# Fitting an antibody to a MarR family regulator

How does an antibody grip a surface where greasy side chains sit among acids, bases and exposed backbone? It has to cover the nonpolar atoms without stranding polar groups away from water. That is the problem posed by this site on a MarR family transcriptional regulator from Halobacteria.

Target sequence: MTDSNDEPEWLTDTDKDVLRVLGTELVLSPSIIAENTDHSRVSISRRLNTLQAGGLVEKVDRGKYRITYDGFEIVSEPAETPDDISPDE

Starting antibody Fv: VH: QVQLVESGPALVKPTQTLTLTCSFSGFSLDINNVGISWIRQPPGKALEWLALIYGFGIKVYSSSLKTRLTISKDTSKSQVVLTMTNMDPVDTATYYCAREERLSPSFKYAFDLWGRGTLVTVSS VL: QPVLTQPPSASGTPGQRVTISCSGSSSNIAERGRSWYQQVPGTAPKLLIYGDDERPSGVPDRFSGSKSATSASLAISGLQSEDEADYYCAAFDRTSSEYGVFGGGTKLTVL

A model of the two together, with the target as the first chain:
Amino acid sequence: MTDSNDEPEWLTDTDKDVLRVLGTELVLSPSIIAENTDHSRVSISRRLNTLQAGGLVEKVDRGKYRITYDGFEIVSEPAETPDDISPDE
Amino acid sequence: QVQLVESGPALVKPTQTLTLTCSFSGFSLDINNVGISWIRQPPGKALEWLALIYGFGIKVYSSSLKTRLTISKDTSKSQVVLTMTNMDPVDTATYYCAREERLSPSFKYAFDLWGRGTLVTVSS
Amino acid sequence: QPVLTQPPSASGTPGQRVTISCSGSSSNIAERGRSWYQQVPGTAPKLLIYGDDERPSGVPDRFSGSKSATSASLAISGLQSEDEADYYCAAFDRTSSEYGVFGGGTKLTVL
Repeated sequence: MTDSNDEPEWLTDTDKDVLRVLGTELVLSPSIIAENTDHSRVSISRRLNTLQAGGLVEKVDRGKYRITYDGFEIVSEPAETPDDISPDE
Repeated sequence: QVQLVESGPALVKPTQTLTLTCSFSGFSLDINNVGISWIRQPPGKALEWLALIYGFGIKVYSSSLKTRLTISKDTSKSQVVLTMTNMDPVDTATYYCAREERLSPSFKYAFDLWGRGTLVTVSS
Repeated sequence: QPVLTQPPSASGTPGQRVTISCSGSSSNIAERGRSWYQQVPGTAPKLLIYGDDERPSGVPDRFSGSKSATSASLAISGLQSEDEADYYCAAFDRTSSEYGVFGGGTKLTVL
């Protein structure tokens, strides 16, 4: 099966967690992002640099980040669940 | 029907902890751009935002009330719960829950759905 | 922290046009736009305008919004007695310390 999700190949699980937190479109610091994931602040800060270089987040001030439109599109993709769909299937 | 309904005590004594439940129906809270906020309005006064939770658990609190507030959700029960500690008569207000949803792809947000509100009186 | 300032009251006669101002902004608030809510006494607020000038389905077109760099305005044309209510502007300051900001409200009286 060819899966055509548009996420970049370099995207790690940590990156996906960062993008989901920032998918709220809040302007957040690395510390607050870390509080809302299972990752250390150091790990979050490192991935924010990569995500920024990849165009998926932007730095809006010192220590303040938000998601870009491209980053938001990655986290807005429908979840794929096996056959366990909510009622009315 | 898309709706929100607040429930909780009508009367609370000073120092007690208030627990409010927002029961929602007709939409999912499992997506990352839909959230539920709590907003209060003291009698004859302005609306004051308290706290927000998004579907996957991101929480934001009013800076002046952060130490007294906890927001949580149970999406299997379609409920959002707010607790507020150390209640005082100045906290007497109607408490609303409201849905926030992104209303366009250009990051426009509004409280597009409100509950009817529940009056909480804090009195000895 | 941004403060949204509204006049505490406004009035008009049926058929007139009334405007209610909402002053205060930051670059973050201006980017997200402001929203307007109508609250008939004894009821919950209802969304009238979002994104400074967008009207949701079911809101009459005599309600309109506009903006400048530092303020937003709600305009009600063809004023009707049913428009007598409190009106709140709100903005979404999406920094981590404060999410939603409401103005103090404007009581509109229809004479």

All structures and binding outcomes here are computed predictions, not measurements. H: and L: mark the antibody's heavy and light chains, target residues have no prefix, and numbering runs sequentially along each chain. Each variant is compared with its parent, the best design so far.

## 1. L:R94S

Problem: In CDR-L3, L:R94 touches L26 and hydrogen-bonds to the backbone of T24, E25 and V27. What happens with serine?

Solution: Predicted affinity holds steady, and the parent stays. Serine rests against V27 in a shifted pose, while L:R32 picks up a hydrogen bond to the T24 backbone, perhaps compensating.

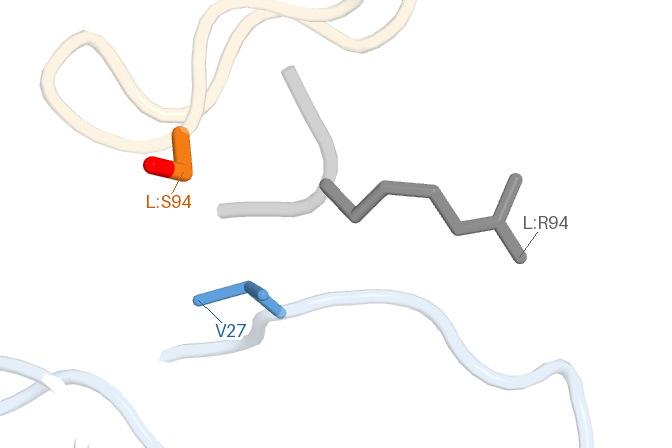
L:R94S near V27, with the old binder overlaid on the new pose: old side chain gray, new orange, target blue. These views use one predicted model apiece and draw its polar contacts as dashes; the text goes by what most predictions agree on, which may be fewer bonds.

## 2. H:F56L+H:I58D

Problem: In CDR-H2, H:F56 lies against R20, and H:I58 against V21, T24 and N36. How do leucine and aspartate compare?

Solution: Predicted affinity falls, and no reliable pose emerges. Placing a charge against nonpolar V21 is a plausible cost, though neither mutation is tested alone.

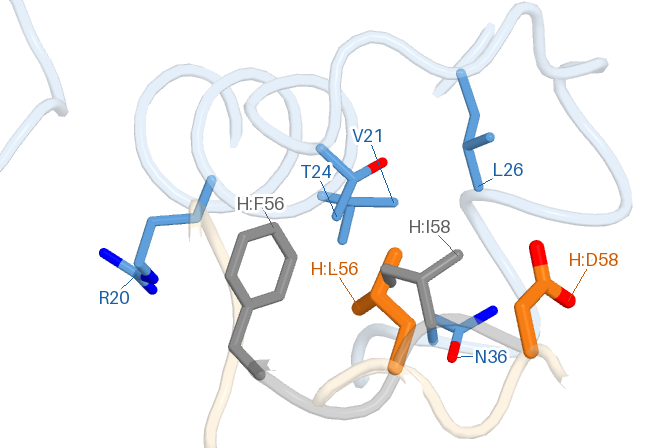
H:F56L+H:I58D with R20, V21, T24, L26 and N36.

## 3. H:P105E

Problem: H:P105 in CDR-H3 has no consistent target contact. Does glutamate make a difference?

Solution: Expected affinity is essentially unchanged, so proline stays. Glutamate finds no lasting partner either, suggesting that this position lies outside the interface.

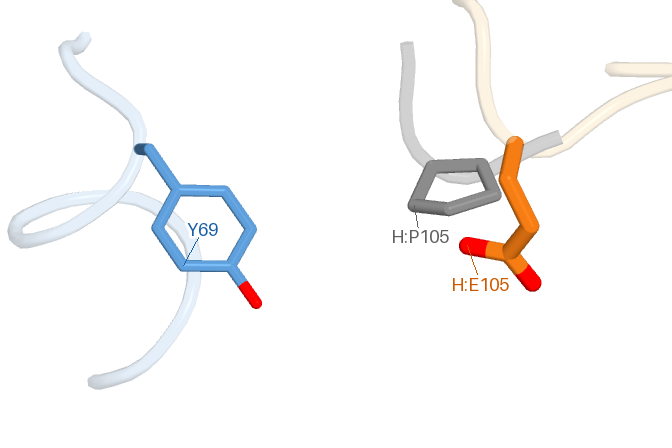
H:P105E shown with Y69.

## 4. L:T95S

Problem: L:T95 in CDR-L3 grazes V27. Does its methyl group, absent in serine, matter?

Solution: Modelled affinity stays level, and the parent is retained. Serine brushes V27 and K64, so the methyl probably contributes little.

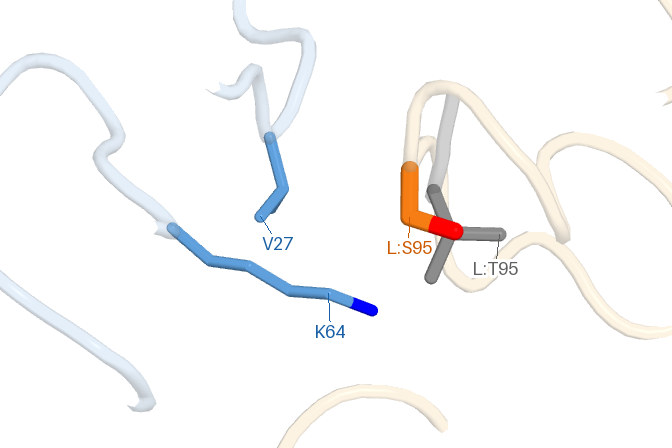
L:T95S beside V27 and K64.

## 5. H:N32E+H:Y109K

Problem: H:N32 in CDR-H1 skims G23, T24, F72, V75 and S76. H:Y109 in CDR-H3 lies against E25 and hydrogen-bonds to it. What if both become charged?

Solution: The pair is expected to reduce affinity, and the pose is uncertain. Lysine could in principle pair with E25, but may be a poor substitute for tyrosine's flat ring. The glutamate may also contribute.

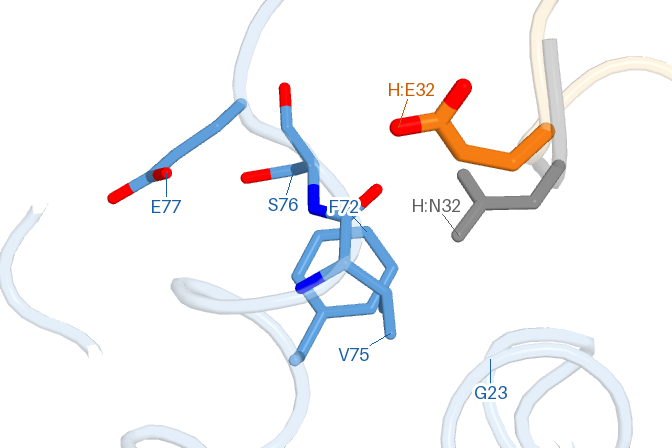
H:N32E overlaid on the parent's pose, near G23, F72, V75, S76 and E77.

## 6. H:N32Y+H:R102N

Problem: H:N32 makes only glancing contacts, while H:R102 in CDR-H3 forms a salt bridge with E25. What do tyrosine and asparagine do here?

Solution: Predicted affinity drops, with no dependable structure to inspect. Short, neutral asparagine cannot keep the salt bridge, a likely cost, although tyrosine's bulk could matter too.

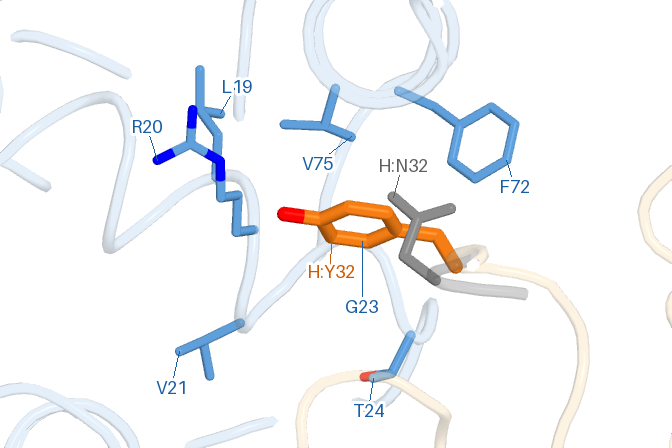
H:N32Y overlaid on the parent's pose, near residues including G23, T24, F72 and V75.

## 7. H:N32D+H:F56R

Problem: H:N32 sits at the fringe of the interface, and H:F56 leans on R20. How do an acid and a base fare in their places?

Solution: Predicted affinity hardly moves, and the parent stays. Neither new residue holds a contact, and in the shifted pose L:R94 lets go of T24, L26 and V27. The contacts do not explain why this costs so little.

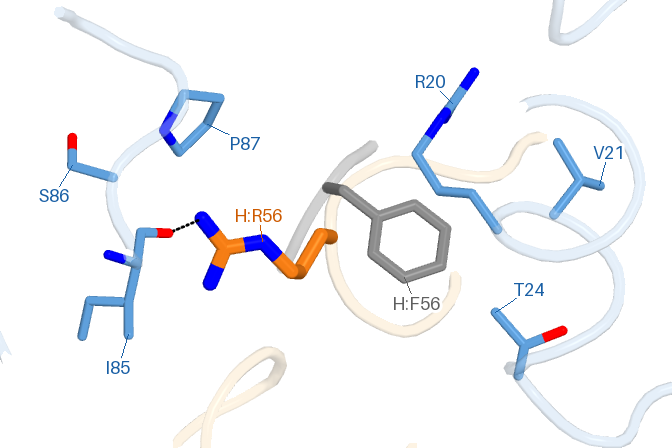
H:F56R with R20, V21, T24 and I85 through P87.

## 8. H:Y109R

Problem: H:Y109 offers E25 both a ring and a hydrogen bond. What if it offers arginine's positive charge?

Solution: This mutation alone lowers predicted affinity and leaves the pose unresolved. Together with the lysine variant, it suggests that tyrosine's shape matters more here than an opposite charge.

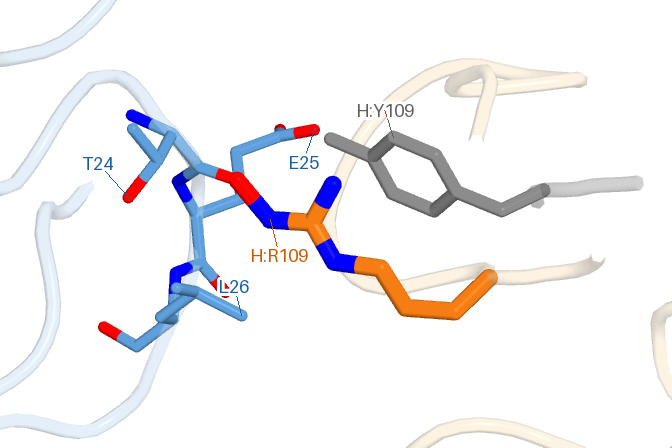
H:Y109R beside T24, E25 and L26.

## 9. H:Y54P

Problem: H:Y54 in CDR-H2 covers T24 and L26. What does proline change?

Solution: Computed affinity falls, and the complex cannot be placed reliably. Proline removes the aromatic surface and restricts the backbone, and either could be responsible.

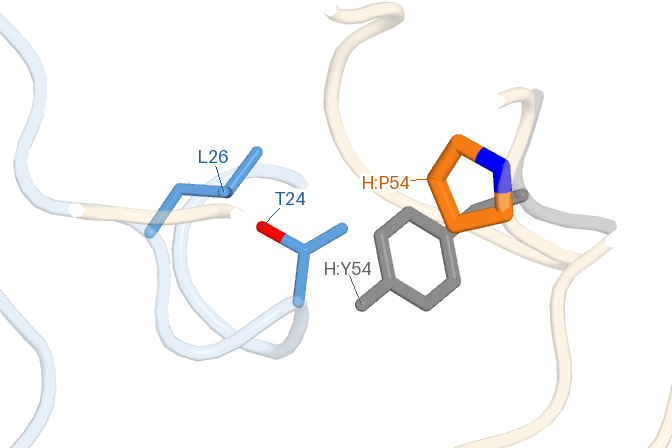
H:Y54P overlaid on the parent's pose, with T24 and L26.

## 10. H:I58L+H:R102L

Problem: H:I58 contacts V21, T24 and N36, while H:R102 pairs with E25. How does leucine suit both positions?

Solution: The variant is expected to reduce affinity and yields no trustworthy pose. Losing the E25 salt bridge is again a suspect, but leucine's different branching at H:58 cannot be excluded.

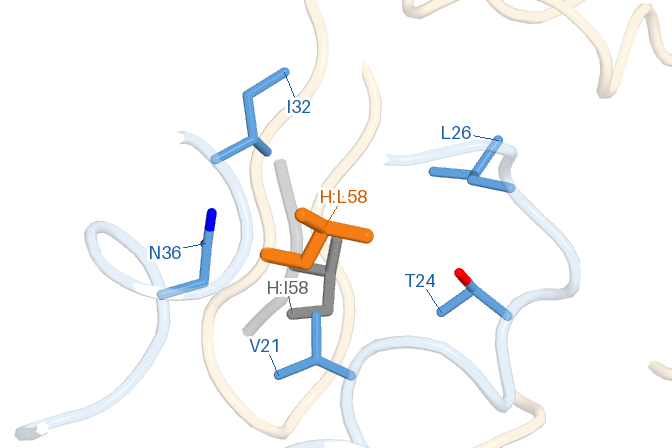
H:I58L among V21, T24, L26, I32 and N36.

## 11. H:I58V+L:F92W

Problem: H:I58 meets V21, T24 and N36, whereas L:F92 in CDR-L3 has no stable contact. What follows from shrinking one and enlarging the other?

Solution: Predicted affinity rises sharply, and this variant becomes the parent. Valine keeps V21 and T24, and tryptophan reaches L26. As the pose shifts, L:R32 in CDR-L1 leaves the like-charged R66 and takes over the contacts of L:R94 with L26 and the T24 backbone. L:T95 gains a backbone hydrogen bond to K64. Better burial of L26 and less repulsion could explain the gain, though neither mutation can be credited alone.

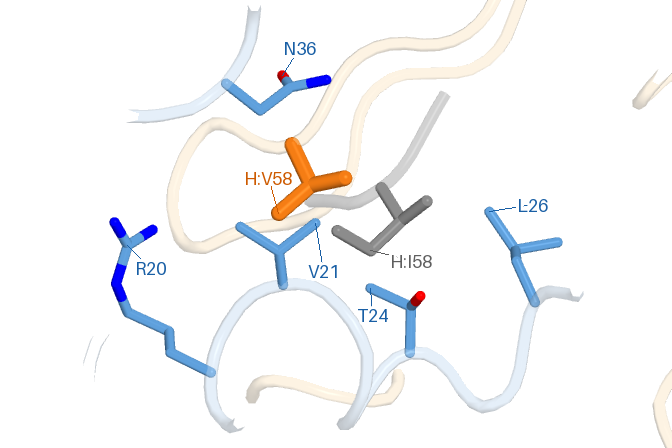
H:I58V with R20, V21, T24, L26 and N36.

## 12. H:K108R+L:R32S

Problem: H:K108 in CDR-H3 has no regular partner. L:R32 touches L26 and hydrogen-bonds to the T24 and E25 backbone. What do arginine and serine bring?

Solution: A steep fall in predicted affinity follows. The pose moves, and neither new residue engages the target. Serine is probably too short to replace L:R32, although the heavy-chain mutation may share the blame.

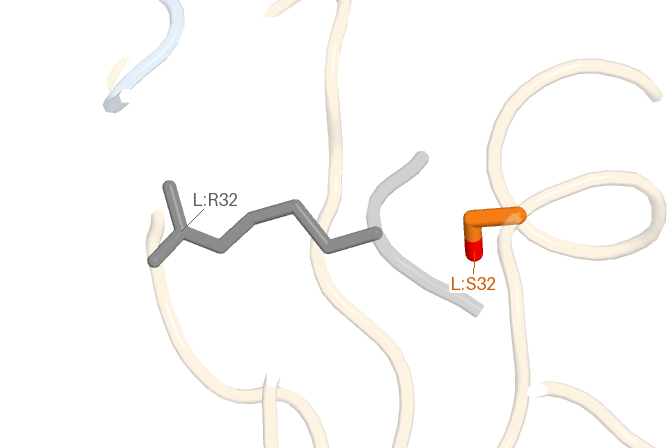
L:R32S, with the old binder overlaid on the new pose and no target residue near enough to draw.

## 13. H:V60L+H:S106P

Problem: H:V60 in CDR-H2 lightly touches L26, L28 and I32, and H:S106 in CDR-H3 has no persistent contact. Do leucine and proline alter anything?

Solution: The pair is expected to enhance affinity and is carried forward. Leucine grazes the same residues, proline brushes E25, and neighbouring H:F107 now rests on R66. Proline may steady the loop, or leucine may better fill the nonpolar patch.

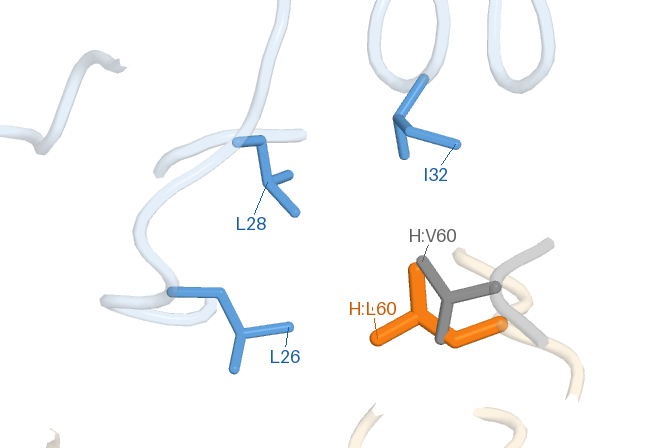
H:V60L near L26, L28 and I32.

## 14. H:F107W+L:R32N

Problem: H:F107 lies against E25 and R66, while L:R32 holds L26 and the T24 backbone. How do tryptophan and asparagine compare?

Solution: Modelled affinity drops heavily. Tryptophan keeps only E25, asparagine makes no lasting contact, and H:R102 loses a contact with F72. The missing reach of L:R32 is a likely factor, inseparable here from the larger ring.

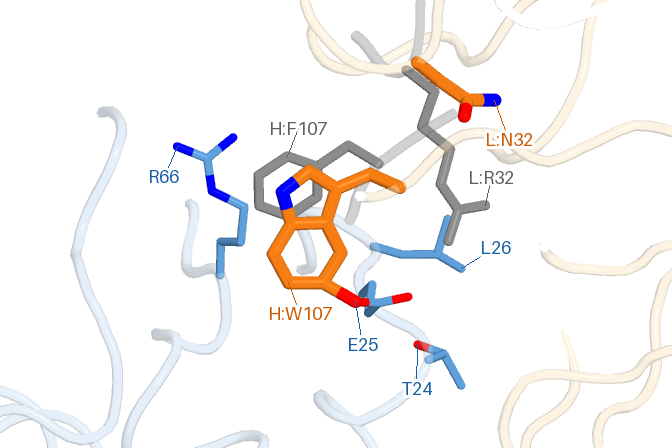
H:F107W+L:R32N with T24, E25, L26 and R66.

## 15. H:N33T

Problem: H:N33 in CDR-H1 hydrogen-bonds to the G23 backbone and touches F72. What happens with threonine?

Solution: Predicted affinity rises, giving a new parent. Threonine keeps the F72 contact without the hydrogen bond, and H:N32 settles against G23. Closer packing may outweigh the lost bond.

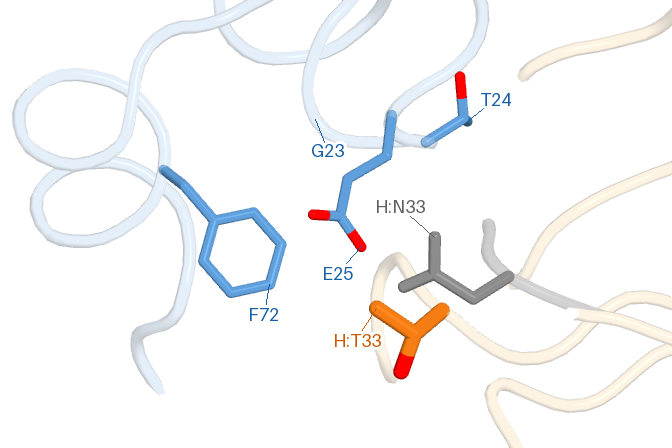
H:N33T near G23, T24, E25 and F72.

## 16. H:F107Y+L:R32E

Problem: H:F107 contacts E25 and R66, and L:R32 contacts L26 and the T24 backbone. What comes of adding a hydroxyl to one and reversing the other's charge?

Solution: The combination is expected to reduce affinity greatly and is dropped. Tyrosine hydrogen-bonds to R66 but leaves E25, glutamate only grazes R66, and L:E31 loses contact with V27. Glutamate cannot donate arginine's hydrogen bond to the backbone, and the new tyrosine bond apparently does not compensate.

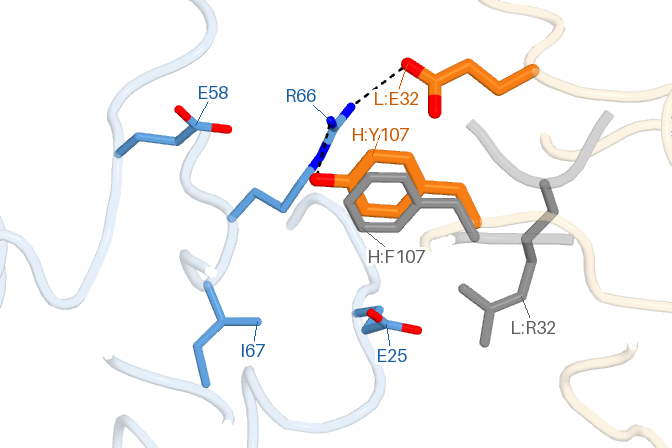
H:F107Y+L:R32E with E25, E58, R66 and I67, the old binder overlaid on the new pose.

## What this target wants

The best design carries H:N33T+H:I58V+H:V60L+H:S106P+L:F92W, and its predicted affinity is far above that of the start.

Final sequence: VH: QVQLVESGPALVKPTQTLTLTCSFSGFSLDINTVGISWIRQPPGKALEWLALIYGFGVKLYSSSLKTRLTISKDTSKSQVVLTMTNMDPVDTATYYCAREERLSPPFKYAFDLWGRGTLVTVSS VL: QPVLTQPPSASGTPGQRVTISCSGSSSNIAERGRSWYQQVPGTAPKLLIYGDDERPSGVPDRFSGSKSATSASLAISGLQSEDEADYYCAAWDRTSSEYGVFGGGTKLTVL

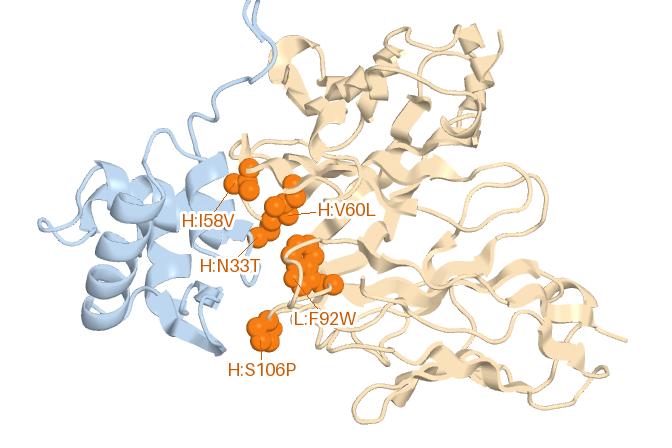
The final complex, with the target pale blue, the binder pale orange and mutated side chains as orange spheres.

The predictions favor a binder that surrounds the stretch from T24 to V27. Aromatic H:Y54 and L:W92 join H:L60 around L26, while compact H:V58 and H:T33 meet V21 and F72, respectively. E25 takes a salt bridge from H:R102 and a ring and hydroxyl from H:Y109. R66 is met by H:F107 and acidic L:E31. The final model also shows heavy-chain framework salt bridges to E35 and D83, which no variant tests.

At L:32, the predictions favor arginine, long enough to reach both L26 and the T24 backbone. Every variant replacing it loses much predicted affinity, though each carries a second mutation. Paired mutations likewise caution against removing H:R102 or placing an acid at H:58. Single mutations argue directly against proline at H:54 and arginine at H:109: even beside a target acid, a positive charge need not make up for a well-placed ring.